# Reading a minibinder interface, substitution by substitution

The target is a bacterial L,D-TPase catalytic domain-containing protein: MRWLLLVLSMSLAALAQASTTPTLGSKPIDKVMVVKSERKLLLMNRGDILKSYRISLGKQPVGPKLREGDMRTPEGFYWIDWRKTSDKFNLALHISYPNARDAAKAREKGVSAGGMIMIHGTPLDEEYPEWYFHSLDWTEGCIAMKNSDMQEIWSLVKDGTLIEIRP

The starting minibinder has 75 residues: MTFEEMLKKVFRKAKDNPEDLQNEDVRFNLFELAYPEYLKETGREDERLDDDEIIELYEEHEDEIKEYVKELLAE

Modelled complex:
Amino acid sequence: MRWLLLVLSMSLAALAQASTTPTLGSKPIDKVMVVKSERKLLLMNRGDILKSYRISLGKQPVGPKLREGDMRTPEGFYWIDWRKTSDKFNLALHISYPNARDAAKAREKGVSAGGMIMIHGTPLDEEYPEWYFHSLDWTEGCIAMKNSDMQEIWSLVKDGTLIEIRP
Amino acid sequence: MTFEEMLKKVFRKAKDNPEDLQNEDVRFNLFELAYPEYLKETGREDERLDDDEIIELYEEHEDEIKEYVKELLAE
């Protein structure tokens, strides 16, 4: 009898989640904007900022990513094109770096452009508290945020959303 | 479906941010997104272009893409 109630509640929760479209105050998110100099990620609708989050960048936070291993966070226009979960960071949204132009520029220099640039949370198996990570630019080029914020944008941002990354 | 139809579908993703559609980097990024999606939807993934070929194809059609952006923003 308790198992039947658990199955029923799971079905109702799954159905409710499948029927909802993520919005923030009845407005969908149509663009993500990252302002690297301000360490902010903005959720946008039609040019309006709906919400702002604190982020961390790559260890070399100034300038666009030009090659694998440069510790820089990309600049320019990309897509949030797919997503995954991971044991290390819990939730991650993929950014479509490198594009064909990034790859061609790197190839001209005889180097790899790199890849797998994500928006993700902070380490889940931590030797340090979460605030320590939020005070630093600690990634190899990804955009990191605290886990509660990552969970919120995961629910609000759809795959296929445009992302602009400004200096 | 045609590539033009796929391109229009993809470009509509930025329709609500019209100043972005005037940005050349945005138009290139949208074009690059549309081509592999077109191949996937039509079962022609063996016709994939490399990075240099995608760049060349975009440059050959850049004026047509600008005209489409004008049409899209006039809707």

At the site, binder helix 3 lies across the target's aromatic F77 and W79 and reaches its A100. Around them, acidic binder side chains pair with target K31, R46, R101 and R107. However plausible they seem, all structures and binding effects here are computed, not measured.

Each mutant is compared with the parent sequence, the best design up to that point.

## 1. L33Q

Does L33Q leave the target bound more firmly? Yes, more firmly, the prediction says. Both leucine and glutamine touch target W79, but the binder shifts: its D25 and N29 now meet target F77, and its E32 meets target W79. This resettling may matter more than glutamine itself. L33Q is kept.

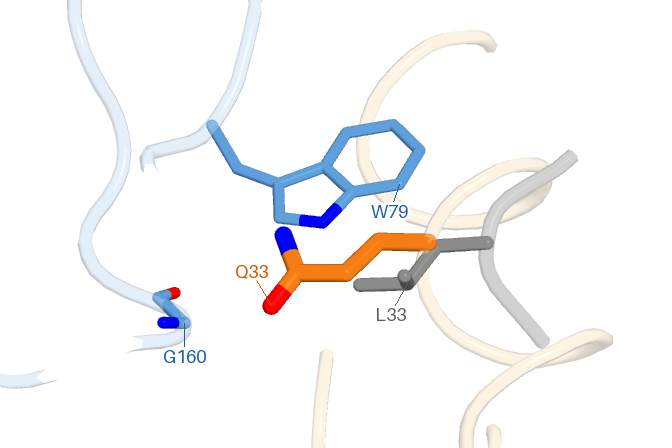
L33Q beside target W79 and G160, with the old side chain gray, the new one orange and target residues blue. The close-ups each come from a single predicted structure, whose polar contacts are dashed; the description keeps to bonds found in a majority of the models.

## 2. V26P

Is binding diminished in the V26P mutant? Yes, predicted binding is greatly diminished. Valine rests against target F77, while the mutant cannot be placed reliably. Proline lacks a backbone NH and may distort helix 3. Valine stays.

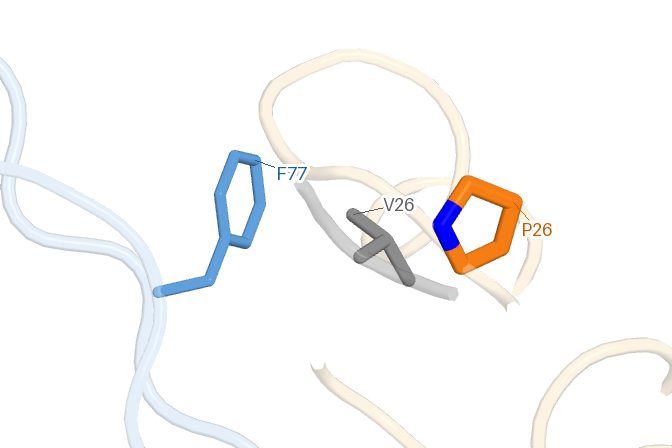
V26P overlaid on the parent pose, near target F77.

## 3. N29F/D51W

Does N29F/D51W bind more tightly than the parent sequence? No, modelled binding is far weaker. In the parent, N29 nestles against target F77, Y78 and W79, and D51 pairs with target R107. No dependable arrangement emerges for the mutant. Either bulky ring might crowd the interface, and neither is kept.

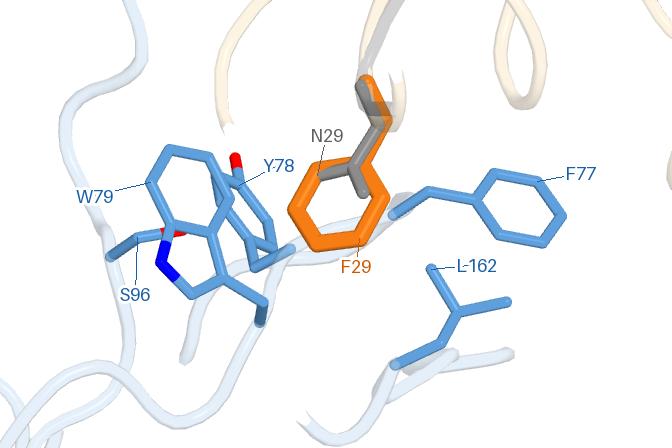
N29F overlaid on the parent pose, among target F77, Y78, W79 and L162.

## 4. E24R/D25T/E32N

Is E24R/D25T/E32N going to bind worse? Yes, it is expected to be far worse. Binder E24 and D25 form salt bridges with target R101, and binder E32 hydrogen-bonds to the backbone of target A100. The mutant's placement is uncertain, but removing acids and adding arginine near R101 plausibly turns attraction into repulsion. The parent sequence stands.

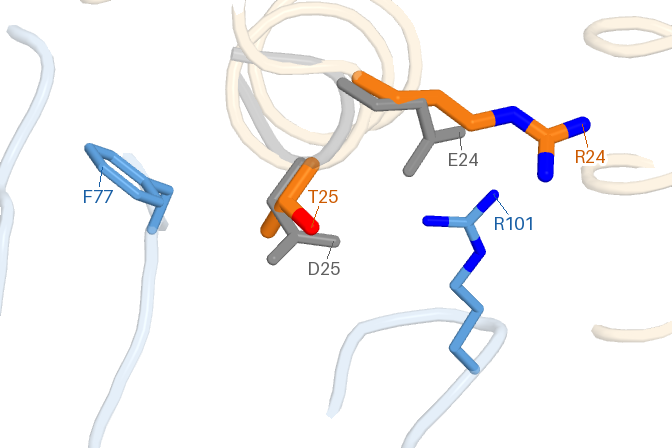
E24R/D25T overlaid on the parent pose, near target F77 and R101.

## 5. N17Y

Is binding worse or better with N17Y? Better, as computed. This loop asparagine only hydrogen-bonds to target D30. Tyrosine preserves that bond, lays its ring against target D30, K31, R46 and G47, and hydrogen-bonds to the backbone of the last two. A broad ring with a polar tip seems to suit this spot, and N17Y is carried forward.

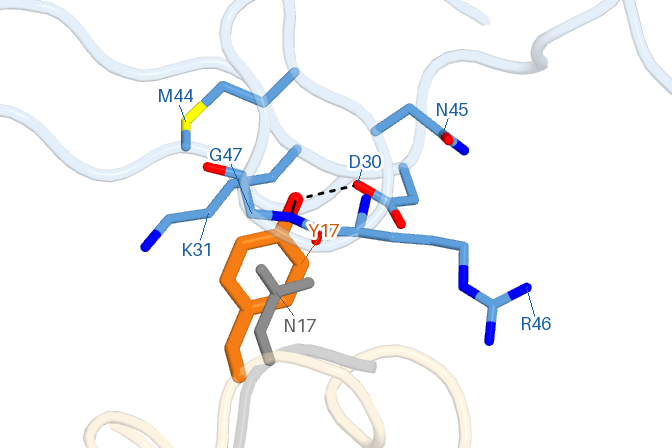
N17Y among target D30, K31, R46 and G47.

## 6. D16E/D25M/D51M

Would D16E/D25M/D51M hold the target more firmly? No, far less firmly in the prediction. Binder E16 retains the salt bridge to target R46. The methionines still touch the target but cannot pair with its R101 and R107, a likely cost, though neither is tested alone. The mutant is dropped.

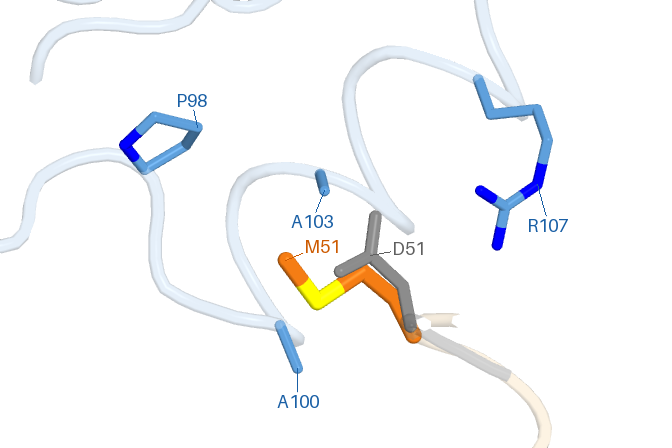
D51M near target A100, A103 and R107.

## 7. L30P/E32Y

Does L30P/E32Y diminish binding? Yes, computed binding falls sharply. The parent's L30 touches target L162, and its E32 lies against target W79, N99 and A100. The mutant has no trustworthy placement. Proline may disrupt helix 3, or tyrosine may not fit; both are discarded.

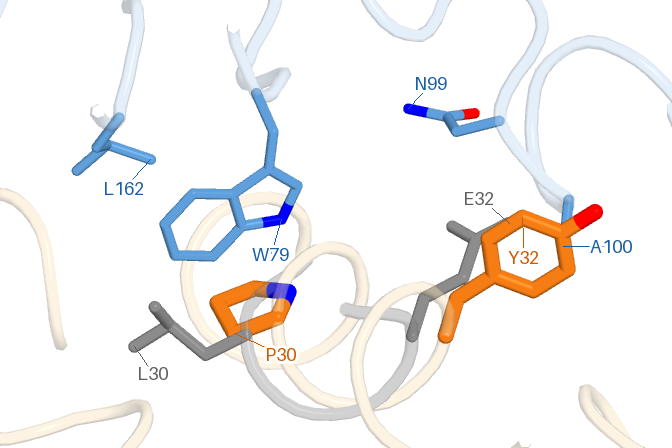
L30P/E32Y with target W79, N99, A100 and L162.

## 8. N29T/H61S

Does N29T/H61S bind the target more tightly? Yes, it is predicted to. Threonine keeps asparagine's aromatic neighbours, but the hydrogen bond moves from the backbone of target Y78 to that of F77. Binder Q33 also gains a bond to the backbone of target G160. Position 61 makes no lasting contact either way, which points toward threonine without isolating it. Both substitutions are kept.

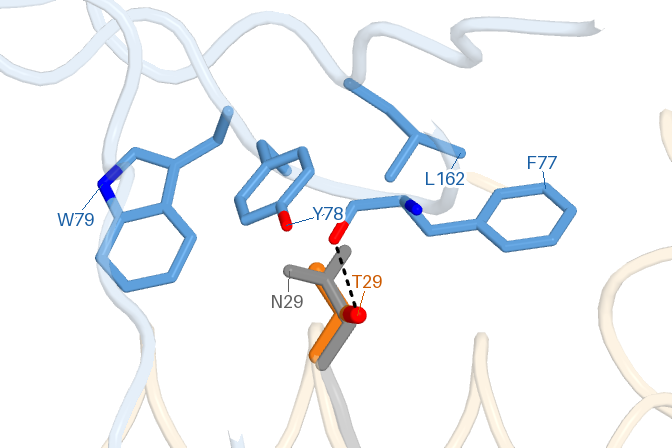
N29T beside target F77, Y78, W79 and L162.

## 9. K13L/Y17F

Will K13L/Y17F bind worse? Yes, far worse, as modelled. Phenylalanine keeps the ring contacts but loses tyrosine's hydrogen bonds to target D30, R46 and G47. Leucine gives up lysine's bond to the backbone of target G160, and the binder shifts, losing its Q33 bond there too. Either set of losses could be responsible. The parent sequence is retained.

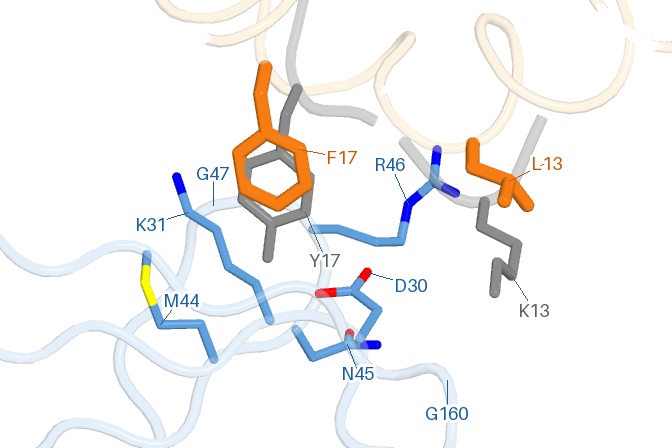
K13L/Y17F with target D30, K31, R46, G47 and G160.

## 10. D16E

Is binding worse or better with D16E alone? Neither; the prediction is about the same. Glutamate still touches target R46, forms a salt bridge with it and avoids aspartate's close approach to the negative target D30. These contacts do not explain the lack of gain, but the outcome casts further suspicion on mutant 6's methionines. Aspartate stays.

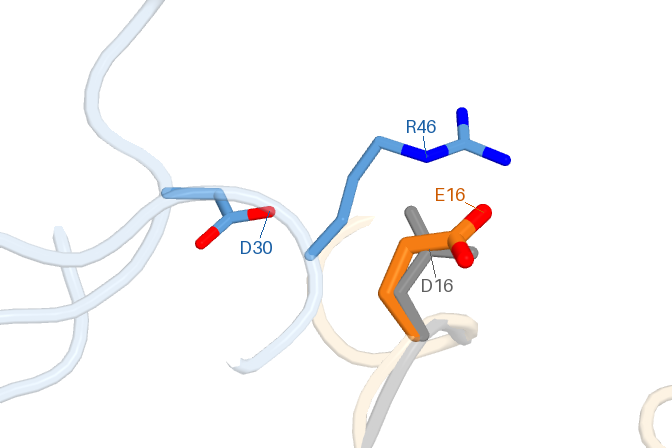
D16E near target D30 and R46.

## 11. D20Q/E32I

Is the target held more firmly with D20Q/E32I? No, the computed hold is much weaker. Glutamine trades a salt bridge with target K31 for a hydrogen bond to target E164. Isoleucine still touches target W79 and N99 but loses A100 and its backbone bond. The missing charge pair or a branched side chain in helix 3 could be at fault. Neither substitution is kept.

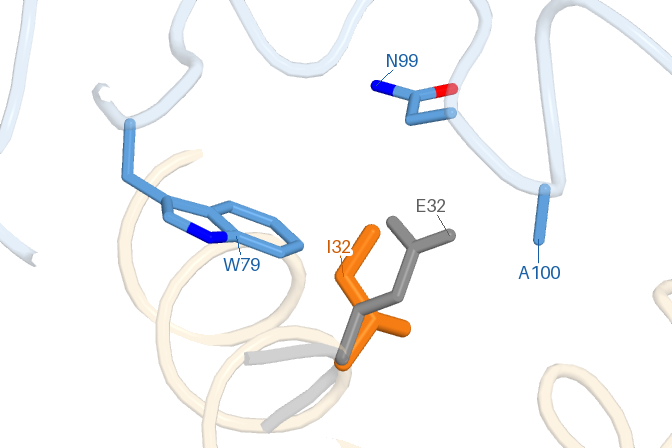
E32I beside target W79, N99 and A100.

## 12. E32M

Is binding diminished by E32M? No, predicted binding is essentially undiminished. Methionine keeps only target W79 among glutamate's partners, while binder F28 picks up target N99. The bond to target A100 thus looks dispensable, and its loss alone probably does not explain mutant 11. Glutamate remains.

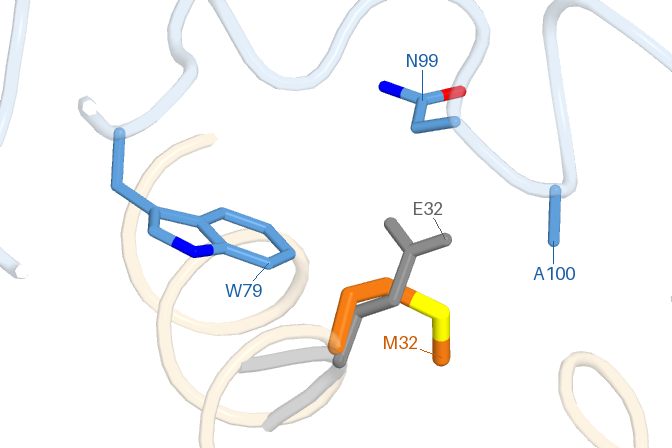
E32M beside target W79, N99 and A100.

## 13. A14Q/P36V/I54F

Does A14Q/P36V/I54F bind more tightly than the parent sequence? Yes, modelled binding is tighter. Two previously unengaged binder positions join in: Q14 hydrogen-bonds to the backbone of target D30 and touches L162, while binder V36 meets target W79. Phenylalanine, like isoleucine, contacts target A100. The wider interface may explain the gain, and all three go forward together.

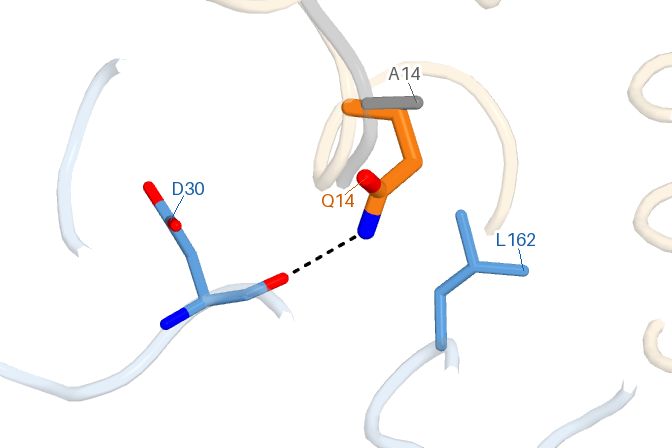
A14Q near target D30 and L162.

## 14. Q33G

Is Q33G going to bind worse? No, it is expected to bind about equally. Glycine only grazes target W79 and loses the bond to G160. Binder E32 and V36 also leave W79, but binder V10, T29 and L30 make new contacts with it, perhaps compensating. Glutamine stays.

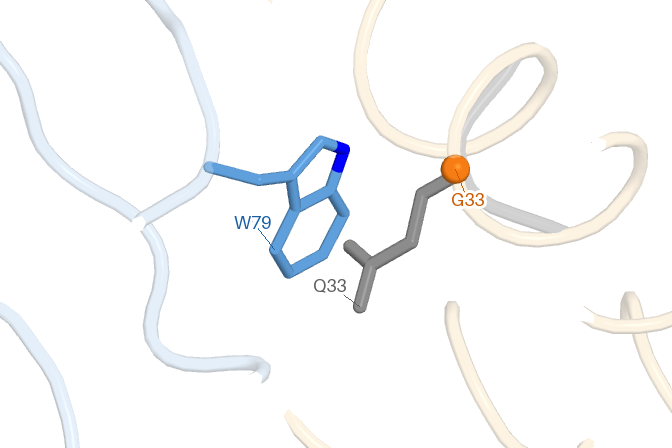
Q33G near target W79, with the parent binder overlaid on the new pose.

## 15. Q33V/D51R/Y58L

Is binding worse or better with Q33V/D51R/Y58L? Worse, by prediction. Valine touches target W79 and G160 without glutamine's hydrogen bond, and leucine loses tyrosine's faint contact with target R101. Arginine touches target A103 but forfeits the salt bridge to R107. That charge reversal is a plausible, unisolated cause, and the mutant is set aside.

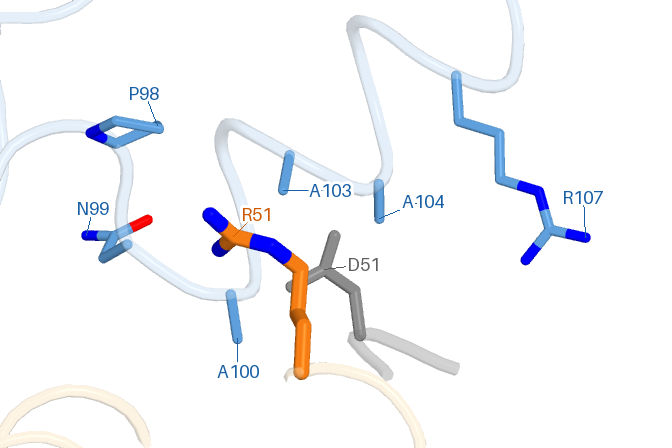
D51R near target A100, A103, A104 and R107.

## 16. Q14K/F28H/F54G

Does Q14K/F28H/F54G give a firmer hold on the target? No, the modelled hold is less firm. Lysine preserves glutamine's contacts, and histidine stays against target R101, adding a hydrogen bond. Glycine loses contact with target A100 and may loosen helix 4, which could account for the decline. The parent sequence stands.

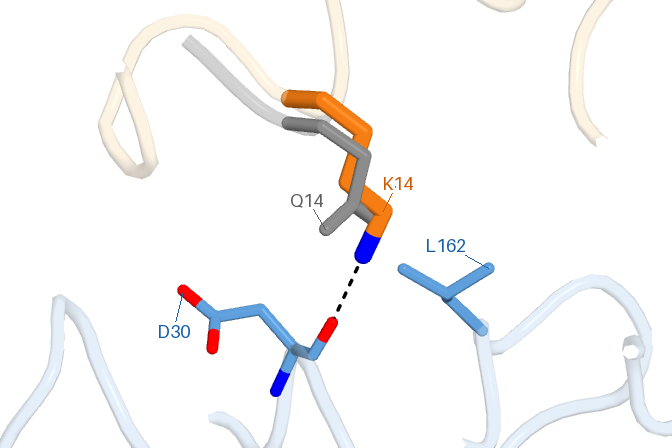
Q14K near target D30 and L162.

## What the predictions favor

The best design is A14Q/N17Y/N29T/L33Q/P36V/I54F/H61S, predicted to bind far better than the start, with a confidently modelled interface.

Its sequence is: MTFEEMLKKVFRKQKDYPEDLQNEDVRFTLFEQAYVEYLKETGREDERLDDDEFIELYEESEDEIKEYVKELLAE

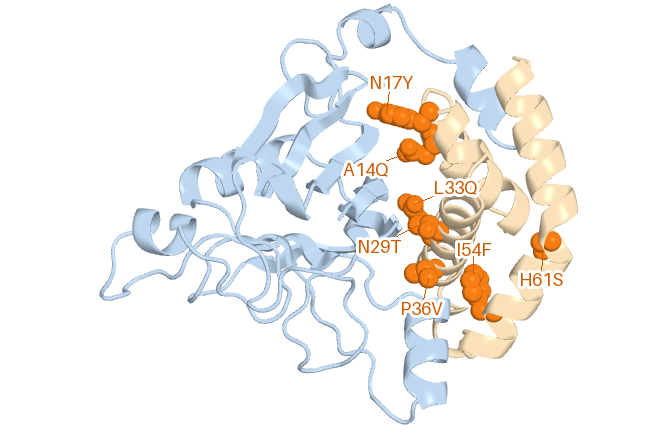
The final complex, with the target pale blue, the binder pale orange and side chains that differ from the start as orange spheres.

The predictions favor an unbroken helix 3 across target F77 and W79, with valine at binder position 26 and a compact hydrogen-bonding residue such as threonine at 29. At binder position 17 they favor tyrosine, offering both a ring and a hydroxyl. Binder Q14, V36 and F54 help as a group, while positions 16, 32 and 33 each tolerate some change.

Around this core, they favor acids: binder position 20 facing target K31, 24 and 25 facing target R101, and 51 and 52 facing target R107. They disfavor proline at 26 and, on evidence from combined substitutions only, proline at 30, a bulky ring at 29, glycine at 54 and removal of those charge pairs.